Target, small ribosomal subunit protein bS6 from Candidatus Acidulodesulfobacterales: MTKGGILKNNIFSDINHNFPRKYETVIIINPDLDDSQYNQFIEKIKGIIVKENAEIISISDWGLRKLSYEIKKISKGRYVVIHFLAKSNVVAELERNLRNIEDCLRYQTVLFTNDLESSKEEAVNV

Starting nanobody (VHH): QVQLVESGGGLVQAGGSLRLSCAASGITVSSYDMGWYRQAPGKERELVAGIYTGVDHTYYADSVKGRFTISRDNAKNTVYLQMNSLKPEDTAVYYCAALEDTPEWNEYWGQGTQVTVSS

Modelled complex:
């Protein structure tokens, strides 16, 4: 494929497509939250995503898992995986908010694609 | 070679319905994120609806939510846009697009089909 953005059936173009992409954010949450605090945390995250005109596909609670090292003297965390549709600016805003939430111990966001999903699974299983 | 061929456009009175079809060859629609875009005279091309591979989810622009439905028939390798409660503001050329589900997300476009909604 060559430059210019108009070569495959006019398929690559400098025109802004605005097609939302699939993202995956993994969040590690303070394991000591009770159900009410956990629900408030999740609703806050949902609120951030929706405010940025993104759409939640799913939220999966992976439960308590041992951390590879302690964070704030905590050796376990509650893992939550969020899949959502968003334009590129949303990830930065979401992660900026997550950084400021005390009960959010760690977070990471990646594009959620079949090729990335396969490579990710292979790396984990090695 | 990849081809996307739109059909089903035409002239319709406001309040009416049309169903657009995007027949694909050279790709399998179930393996791509598929979208419908539209472009009215003097306006930029805008995304109307999307249907995603790998997840059971669809996207709609606010201007068409509740009125338009995107769907996919994998056996016919075809994507549809059902347009109900049409308004004159929906008048545009409608394009089918196929977006590769990769970080680089290469794309393919159809040639478009005209939809004209009269008052």
């Amino acid at each position: 494929m060559t430059k210019g953005g108009i070569l495959k059936n006019n398929i690559f173009s400098d025109i802004n497509h605005n097609f939302p992409r699939k993202y995956e954010t993994v969040i590690i949450i303070n394991p000591d939250l009770d159900d009410s605090q956990y629900n408030q945390f999740i609703e806050k995250i949902k609120g951030i995503i929706v405010k940025e005109n993104a759409e939640i596909i799913s939220i999966s609670d992976w439960g308590l898992r041992k951390l590879s090292y302690e964070i704030k003297k905590i050796s376990k965390g509650r893992y939550v995986v969020i899949h959502f549709l968003a334009k590129s600016n949303v990830v930065a805003e979401l992660e900026r908010n997550l950084r400021n939430i005390e009960d959010c111990l760690r977070y990471q966001t990646v594009l959620f694609t079949n090729d990335l999903e396969s490579s990710k699974e292979e790396a984990v299983n090695v | 070679q990849v081809q996307l061929v739109e059909s089903g456009g035409g002239l319709v009175q406001a309040g009416g319905s049309l169903r657009l079809s995007c027949a694909a060859s050279g790709i399998t629609v179930s393996s791509y994120d598929m979208g419908w875009y539209r472009q009215a005279p003097g306006k930029e091309r805008e995304l109307v609806a999307g249907i995603y591979t790998g997840v059971d989810h669809t996207y709609y622009a606010d201007s068409v939510k509740g009125r338009f439905t995107i769907s996919r028939d994998n056996a016919k390798n075809t994507v549809y846009l059902q347009m109900n409660s049409l308004k004159p503001e929906d008048t545009a050329v409608y394009y089918c697009a196929a977006l590769e589900d990769t970080p680089e997300w290469n794309e393919y476009w159809g040639q478009g089909t005209q939809v004209t909604v009269s008052s």

The site comprised target loop residues, including His17, Phe19, Pro20, Thr113 and Asn114, and the strand residues Arg21, Lys22, Glu55, Ile57 and Leu85. The binder engaged it through its framework and all three complementarity-determining regions (CDRs). Numbering is sequential along each chain and follows no antibody scheme. All structures and binding effects described here were computed, not measured. Each round tested one binder substitution on the template, the best design up to that point.

Round 1 tested p.Thr53Ser in CDR2, where the backbone of Thr53 was hydrogen-bonded to target Lys22. For this variant, predicted binding was worse than for the template. Ser53 kept the backbone bond and added a hydrogen bond to target Asn114, so the contacts did not explain the decline. The branched threonine side chain may have helped to shape the loop.

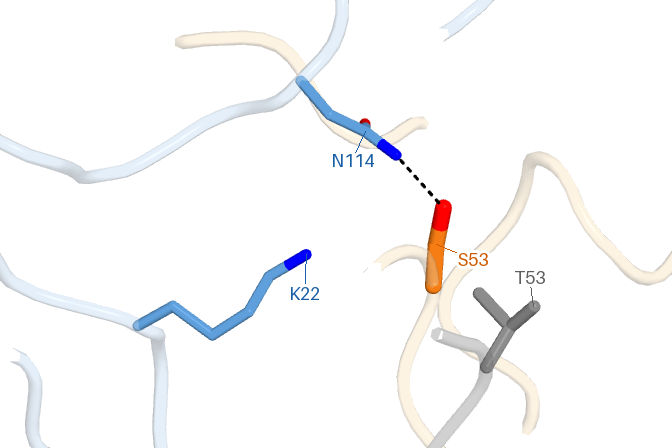
Binder p.Thr53Ser, with the old side chain in gray, the new one in orange, and target Lys22 and Asn114 in blue. The close-ups each come from a single predicted structure, whose polar contacts are dashed; the text goes by what most predictions agree on, which may be fewer bonds.

Round 2 introduced p.Glu107Ser in CDR3, replacing a glutamate that only grazed target Lys8, Phe12 and His17. Modelled binding was about preserved in the mutant, and the template was retained. Ser107 brushed target Asn10, while binder Leu99 gained contact with target His17 and the backbone of binder Pro103 hydrogen-bonded to target Arg21. These additions apparently brought no net benefit.

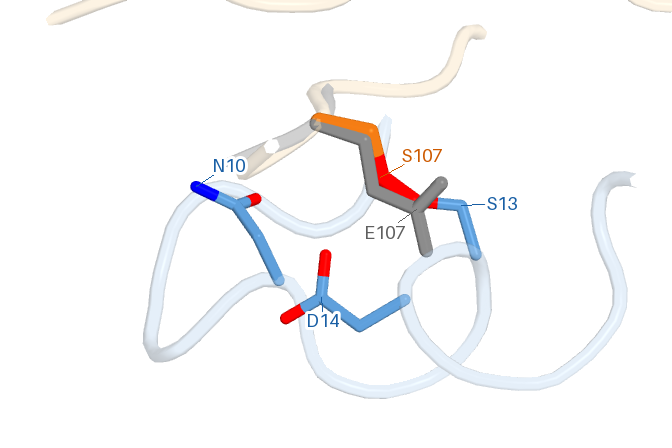
Binder p.Glu107Ser near target Asn10, Ser13 and Asp14, with the old binder superposed on the new pose.

In round 3, p.Thr53Asp revisited the CDR2 threonine whose backbone bonded to target Lys22. The substitution worsened computed binding. Like serine, aspartate kept that bond and formed another with target Asn114. Both replacements lack the β-branch of threonine, suggesting that side-chain shape mattered more here than an extra polar contact.

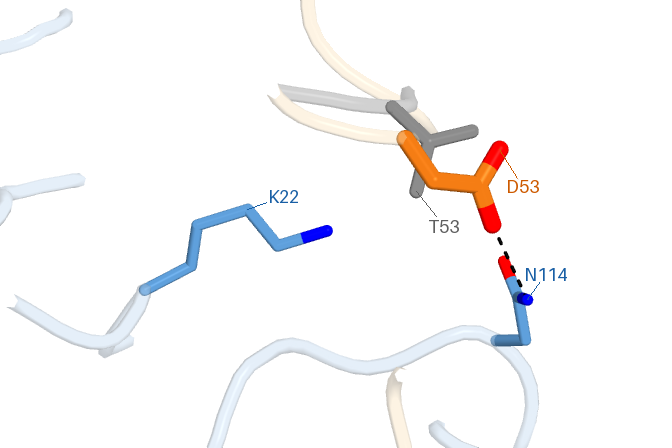
Binder p.Thr53Asp with target Lys22 and Asn114.

Round 4 examined p.Tyr108Phe at a CDR3 tyrosine with no persistent target contact. The change was predicted to leave the binder holding the target about as tightly, and it was not adopted. Phe108 rested against target Leu7, and binder Thr53 gained a hydrogen bond to target Asn114. The tyrosine hydroxyl seemed dispensable in this template.

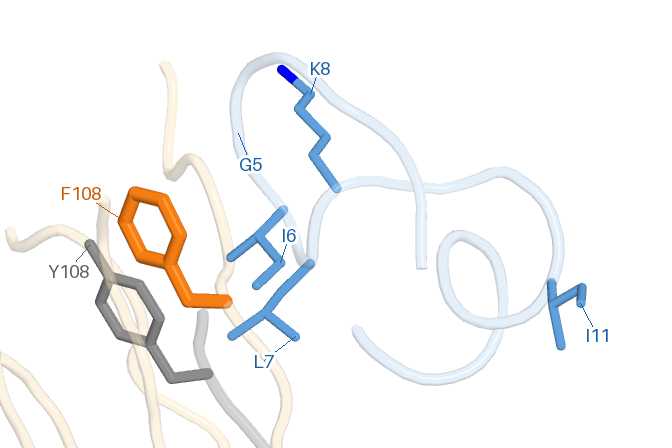
Binder p.Tyr108Phe with target Gly5, Ile6, Leu7, Lys8 and Ile11.

Round 5 applied p.Tyr59Pro to CDR2, where the tyrosine lay against target Pro20. In the prediction, this variant performed far worse than the template. Pro59 contacted target Leu85 instead, and the binder shifted. Binder Asp33, Ala97 and Leu99 gained contacts with target Lys22, Phe19 and Arg21, respectively. However, binder Leu47 and Tyr52 lost their respective packing with target Phe19 and Pro20, and binder Thr102 lost its backbone bond to target Arg21. Proline removes the aromatic ring and constrains the backbone, and either effect could have unsettled the interface.

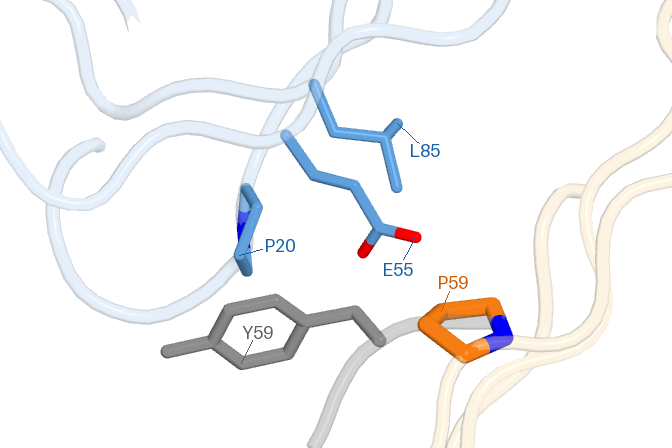
Binder p.Tyr59Pro with target Pro20, Glu55 and Leu85.

Round 6 tested p.Asp101Ile in CDR3. On the target, Asp101 formed a salt bridge with Lys22, touched Thr113 and hydrogen-bonded to the Asn114 backbone. The substitution was computed to be highly unfavorable for binding. The variant could not be placed reliably, so its contacts were unknown. Isoleucine can make neither polar interaction, which probably accounted for the loss.

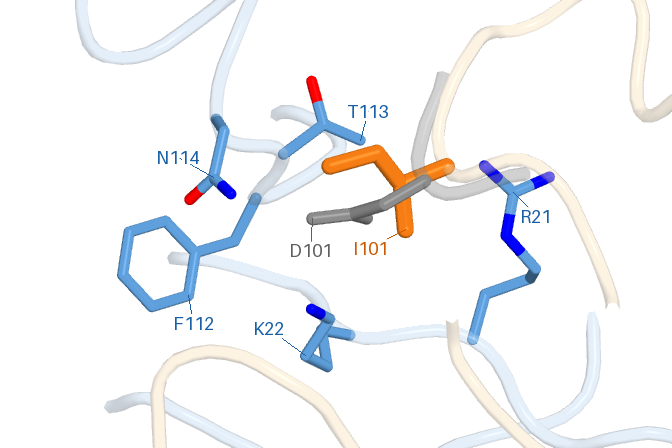
Binder p.Asp101Ile superposed on the earlier design's pose, with target Arg21, Lys22, Phe112, Thr113 and Asn114.

Round 7 introduced p.Trp105His at a CDR3 tryptophan that lay against target Phe19 and Arg21. For this variant, predicted binding was better, and it became the template. His105 kept both contacts and added a hydrogen bond to target Arg21. A smaller ring with a nitrogen able to accept a hydrogen bond plausibly suited this partly aromatic, partly charged patch.

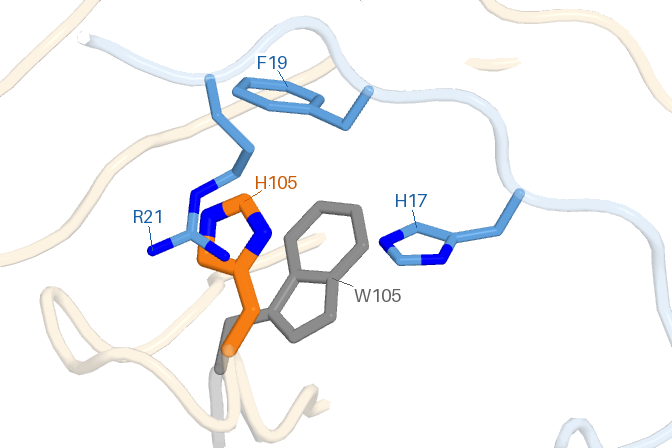
Binder p.Trp105His with target His17, Phe19 and Arg21.

Round 8 repeated p.Glu107Ser on the His105 template, in which Glu107 made glancing contact with target Lys8, Asn10 and His17. Modelled binding was diminished in the mutant. Ser107 skimmed target His17, with which binder His105 gained packing and a backbone hydrogen bond. Meanwhile, binder Tyr37 and Arg45 lost contact with target Phe19 and Ile15, respectively. These indirect losses may explain why a previously neutral substitution carried a cost on this template.

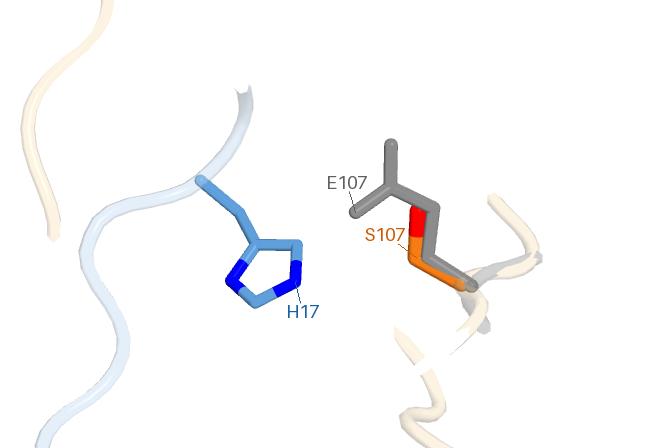
Binder p.Glu107Ser near target His17, with the old binder superposed on the new pose.

In round 9, p.Tyr108Asp replaced the CDR3 tyrosine, which now lightly touched target Lys8. The substitution greatly worsened computed binding. Asp108 found no lasting partner, and the binder moved. Binder Glu100 gained a salt bridge with target Arg21, but binder Asp33 and Tyr37 came away from target Phe19, as did binder Arg45 from target Ile15. Because phenylalanine had been tolerated earlier, a ring at position 108 may have supported the CDR3 conformation.

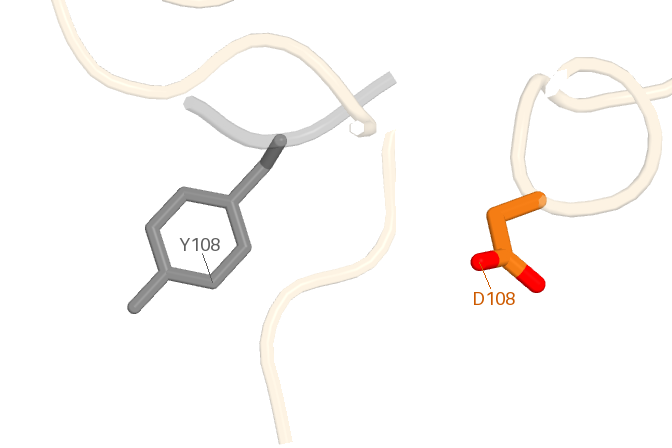
Binder p.Tyr108Asp, with the old binder superposed on the new pose and no target residue near enough to draw.

Round 10 examined p.Tyr59Phe at the CDR2 tyrosine resting on target Pro20. The change was expected to leave the binder holding the target less tightly. Phe59 still met target Pro20, so the contacts offered no explanation. Together with the proline result, this suggested that the hydroxyl contributed and that a ring alone was an incomplete replacement.

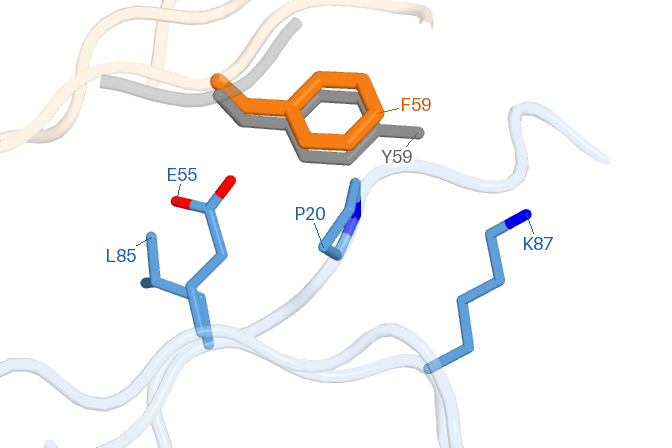
Binder p.Tyr59Phe with target Pro20, Glu55, Leu85 and Lys87.

Round 11 applied p.Asn106Tyr to a CDR3 asparagine that leaned on target Lys8. In the prediction, the variant performed worse than the template. Tyr106 kept no consistent contact with the target, perhaps because the larger ring could not settle where the small amide had fitted.

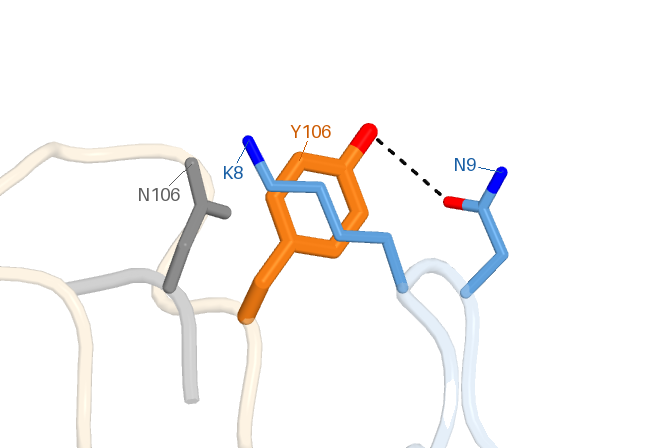
Binder p.Asn106Tyr with target Lys8 and Asn9.

Round 12 tested p.Tyr52Phe in CDR2. Tyr52 nestled among target Phe19, Pro20, Lys22 and Leu85 and hydrogen-bonded to the Pro20 backbone. The substitution was computed to be strongly unfavorable for binding. Phe52 lost both the bond and the packing with target Pro20, although it kept its other partners. The binder also shifted, and its His57 parted from target Leu85. The hydroxyl probably held CDR2 in register with the target backbone.

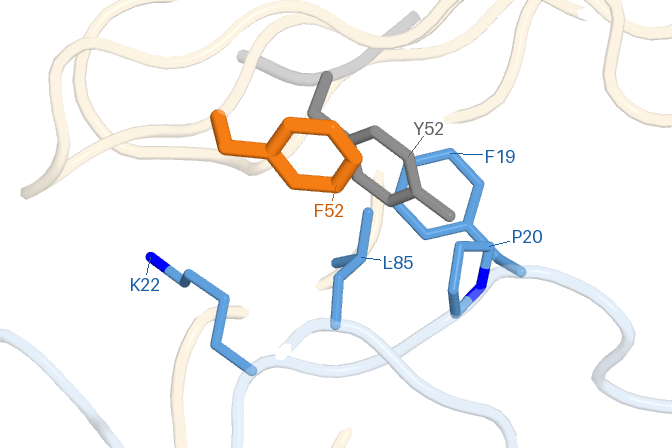
Binder p.Tyr52Phe with target Phe19, Pro20, Lys22 and Leu85.

Round 13 introduced p.Leu99Tyr at a CDR3 leucine in contact with target Phe19. For this variant, predicted binding was better, and Tyr99 joined His105 in the template. Tyr99 still lay against target Phe19, while the binder repositioned and its Arg45 and Trp109 lost contact with target Ile15 and Phe12, respectively. An aromatic partner may have matched the Phe19 ring better, although the contacts alone did not account for the gain.

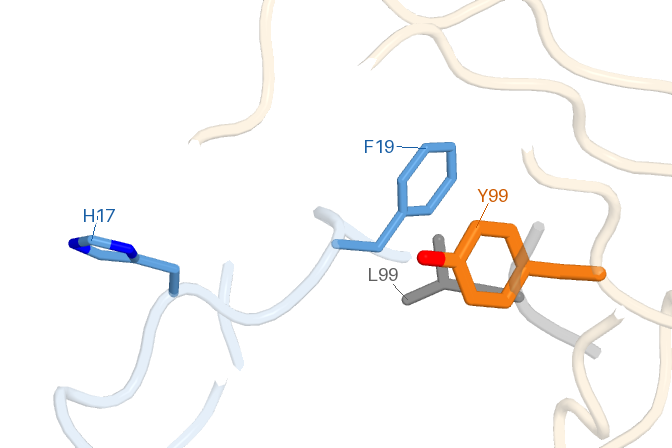
Binder p.Leu99Tyr with target His17 and Phe19.

In round 14, p.Asp101Phe replaced the CDR3 aspartate, which formed a salt bridge with target Lys22, touched target Thr113 and Asn114, and hydrogen-bonded to the latter's backbone. Modelled binding was sharply diminished in the mutant. As with isoleucine, no dependable binding geometry emerged. The similar results for aliphatic and aromatic replacements pointed to a need for the charge and hydrogen bonding of the carboxylate.

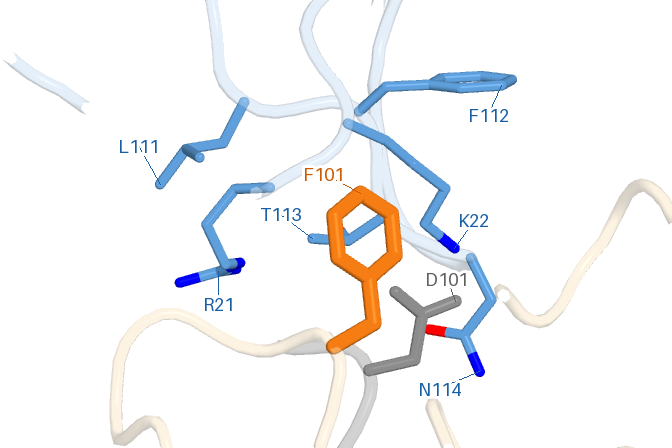
Binder p.Asp101Phe superposed on the earlier design's pose, with target Arg21, Lys22 and Leu111 through Asn114.

Round 15 examined p.Gly35Phe in CDR1, where the glycine only just reached target Phe19. The substitution severely worsened predicted binding. Phe35 pressed against target Phe19, but the binder was displaced, and its Asp33, Tyr37 and Tyr52 all lost their packing with that residue. The glycine had probably left room for the target ring to sit among these side chains.

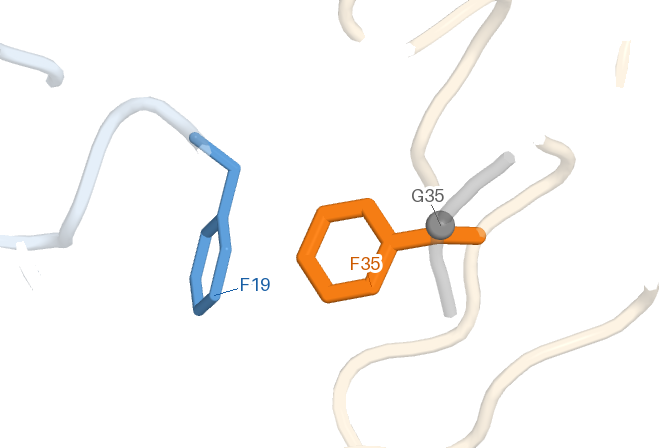
Binder p.Gly35Phe with target Phe19.

The best design overall carried p.Leu99Tyr and p.Trp105His. It was predicted to bind far better than the starting nanobody, and its interface was modelled with confidence.

Final sequence: QVQLVESGGGLVQAGGSLRLSCAASGITVSSYDMGWYRQAPGKERELVAGIYTGVDHTYYADSVKGRFTISRDNAKNTVYLQMNSLKPEDTAVYYCAAYEDTPEHNEYWGQGTQVTVSS

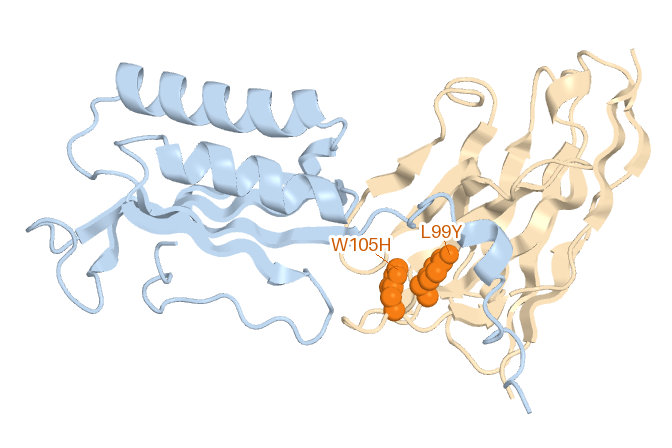
The whole final complex, with the target in pale blue, the binder in pale orange, and binder Tyr99 and His105 as orange spheres.

Taken together, the predictions favored a binder that enclosed target Phe19 without crowding it. Binder Asp33, Tyr37, Leu47, Tyr52, Tyr99 and His105 surrounded that ring, and Gly35 apparently left space for it. Tyrosine was preferred to leucine at binder position 99, and a compact ring able to hydrogen-bond to target Arg21 was preferred at position 105. The predictions also favored specific polar anchors on the binder: an aspartate at 101 for target Lys22 and the Asn114 backbone, and a tyrosine hydroxyl at 52 for the target Pro20 backbone. The salt bridge from binder Asp33 to target Lys22 and the hydrogen bond from binder His57 to target Glu55 appeared in both the starting and final designs but were not tested.

Elsewhere on the binder, the predictions favored keeping Thr53, Tyr59, Asn106, an aromatic residue at 108 and, with His105 present, Glu107. They disfavored hydrophobic residues at 101, a bulky ring at 35, proline at 59, aspartate at 108, and removal of the hydroxyl at 52 or 59. New contacts alone were a poor guide to predicted binding, particularly when they came at the expense of existing packing around target Phe19 and Pro20.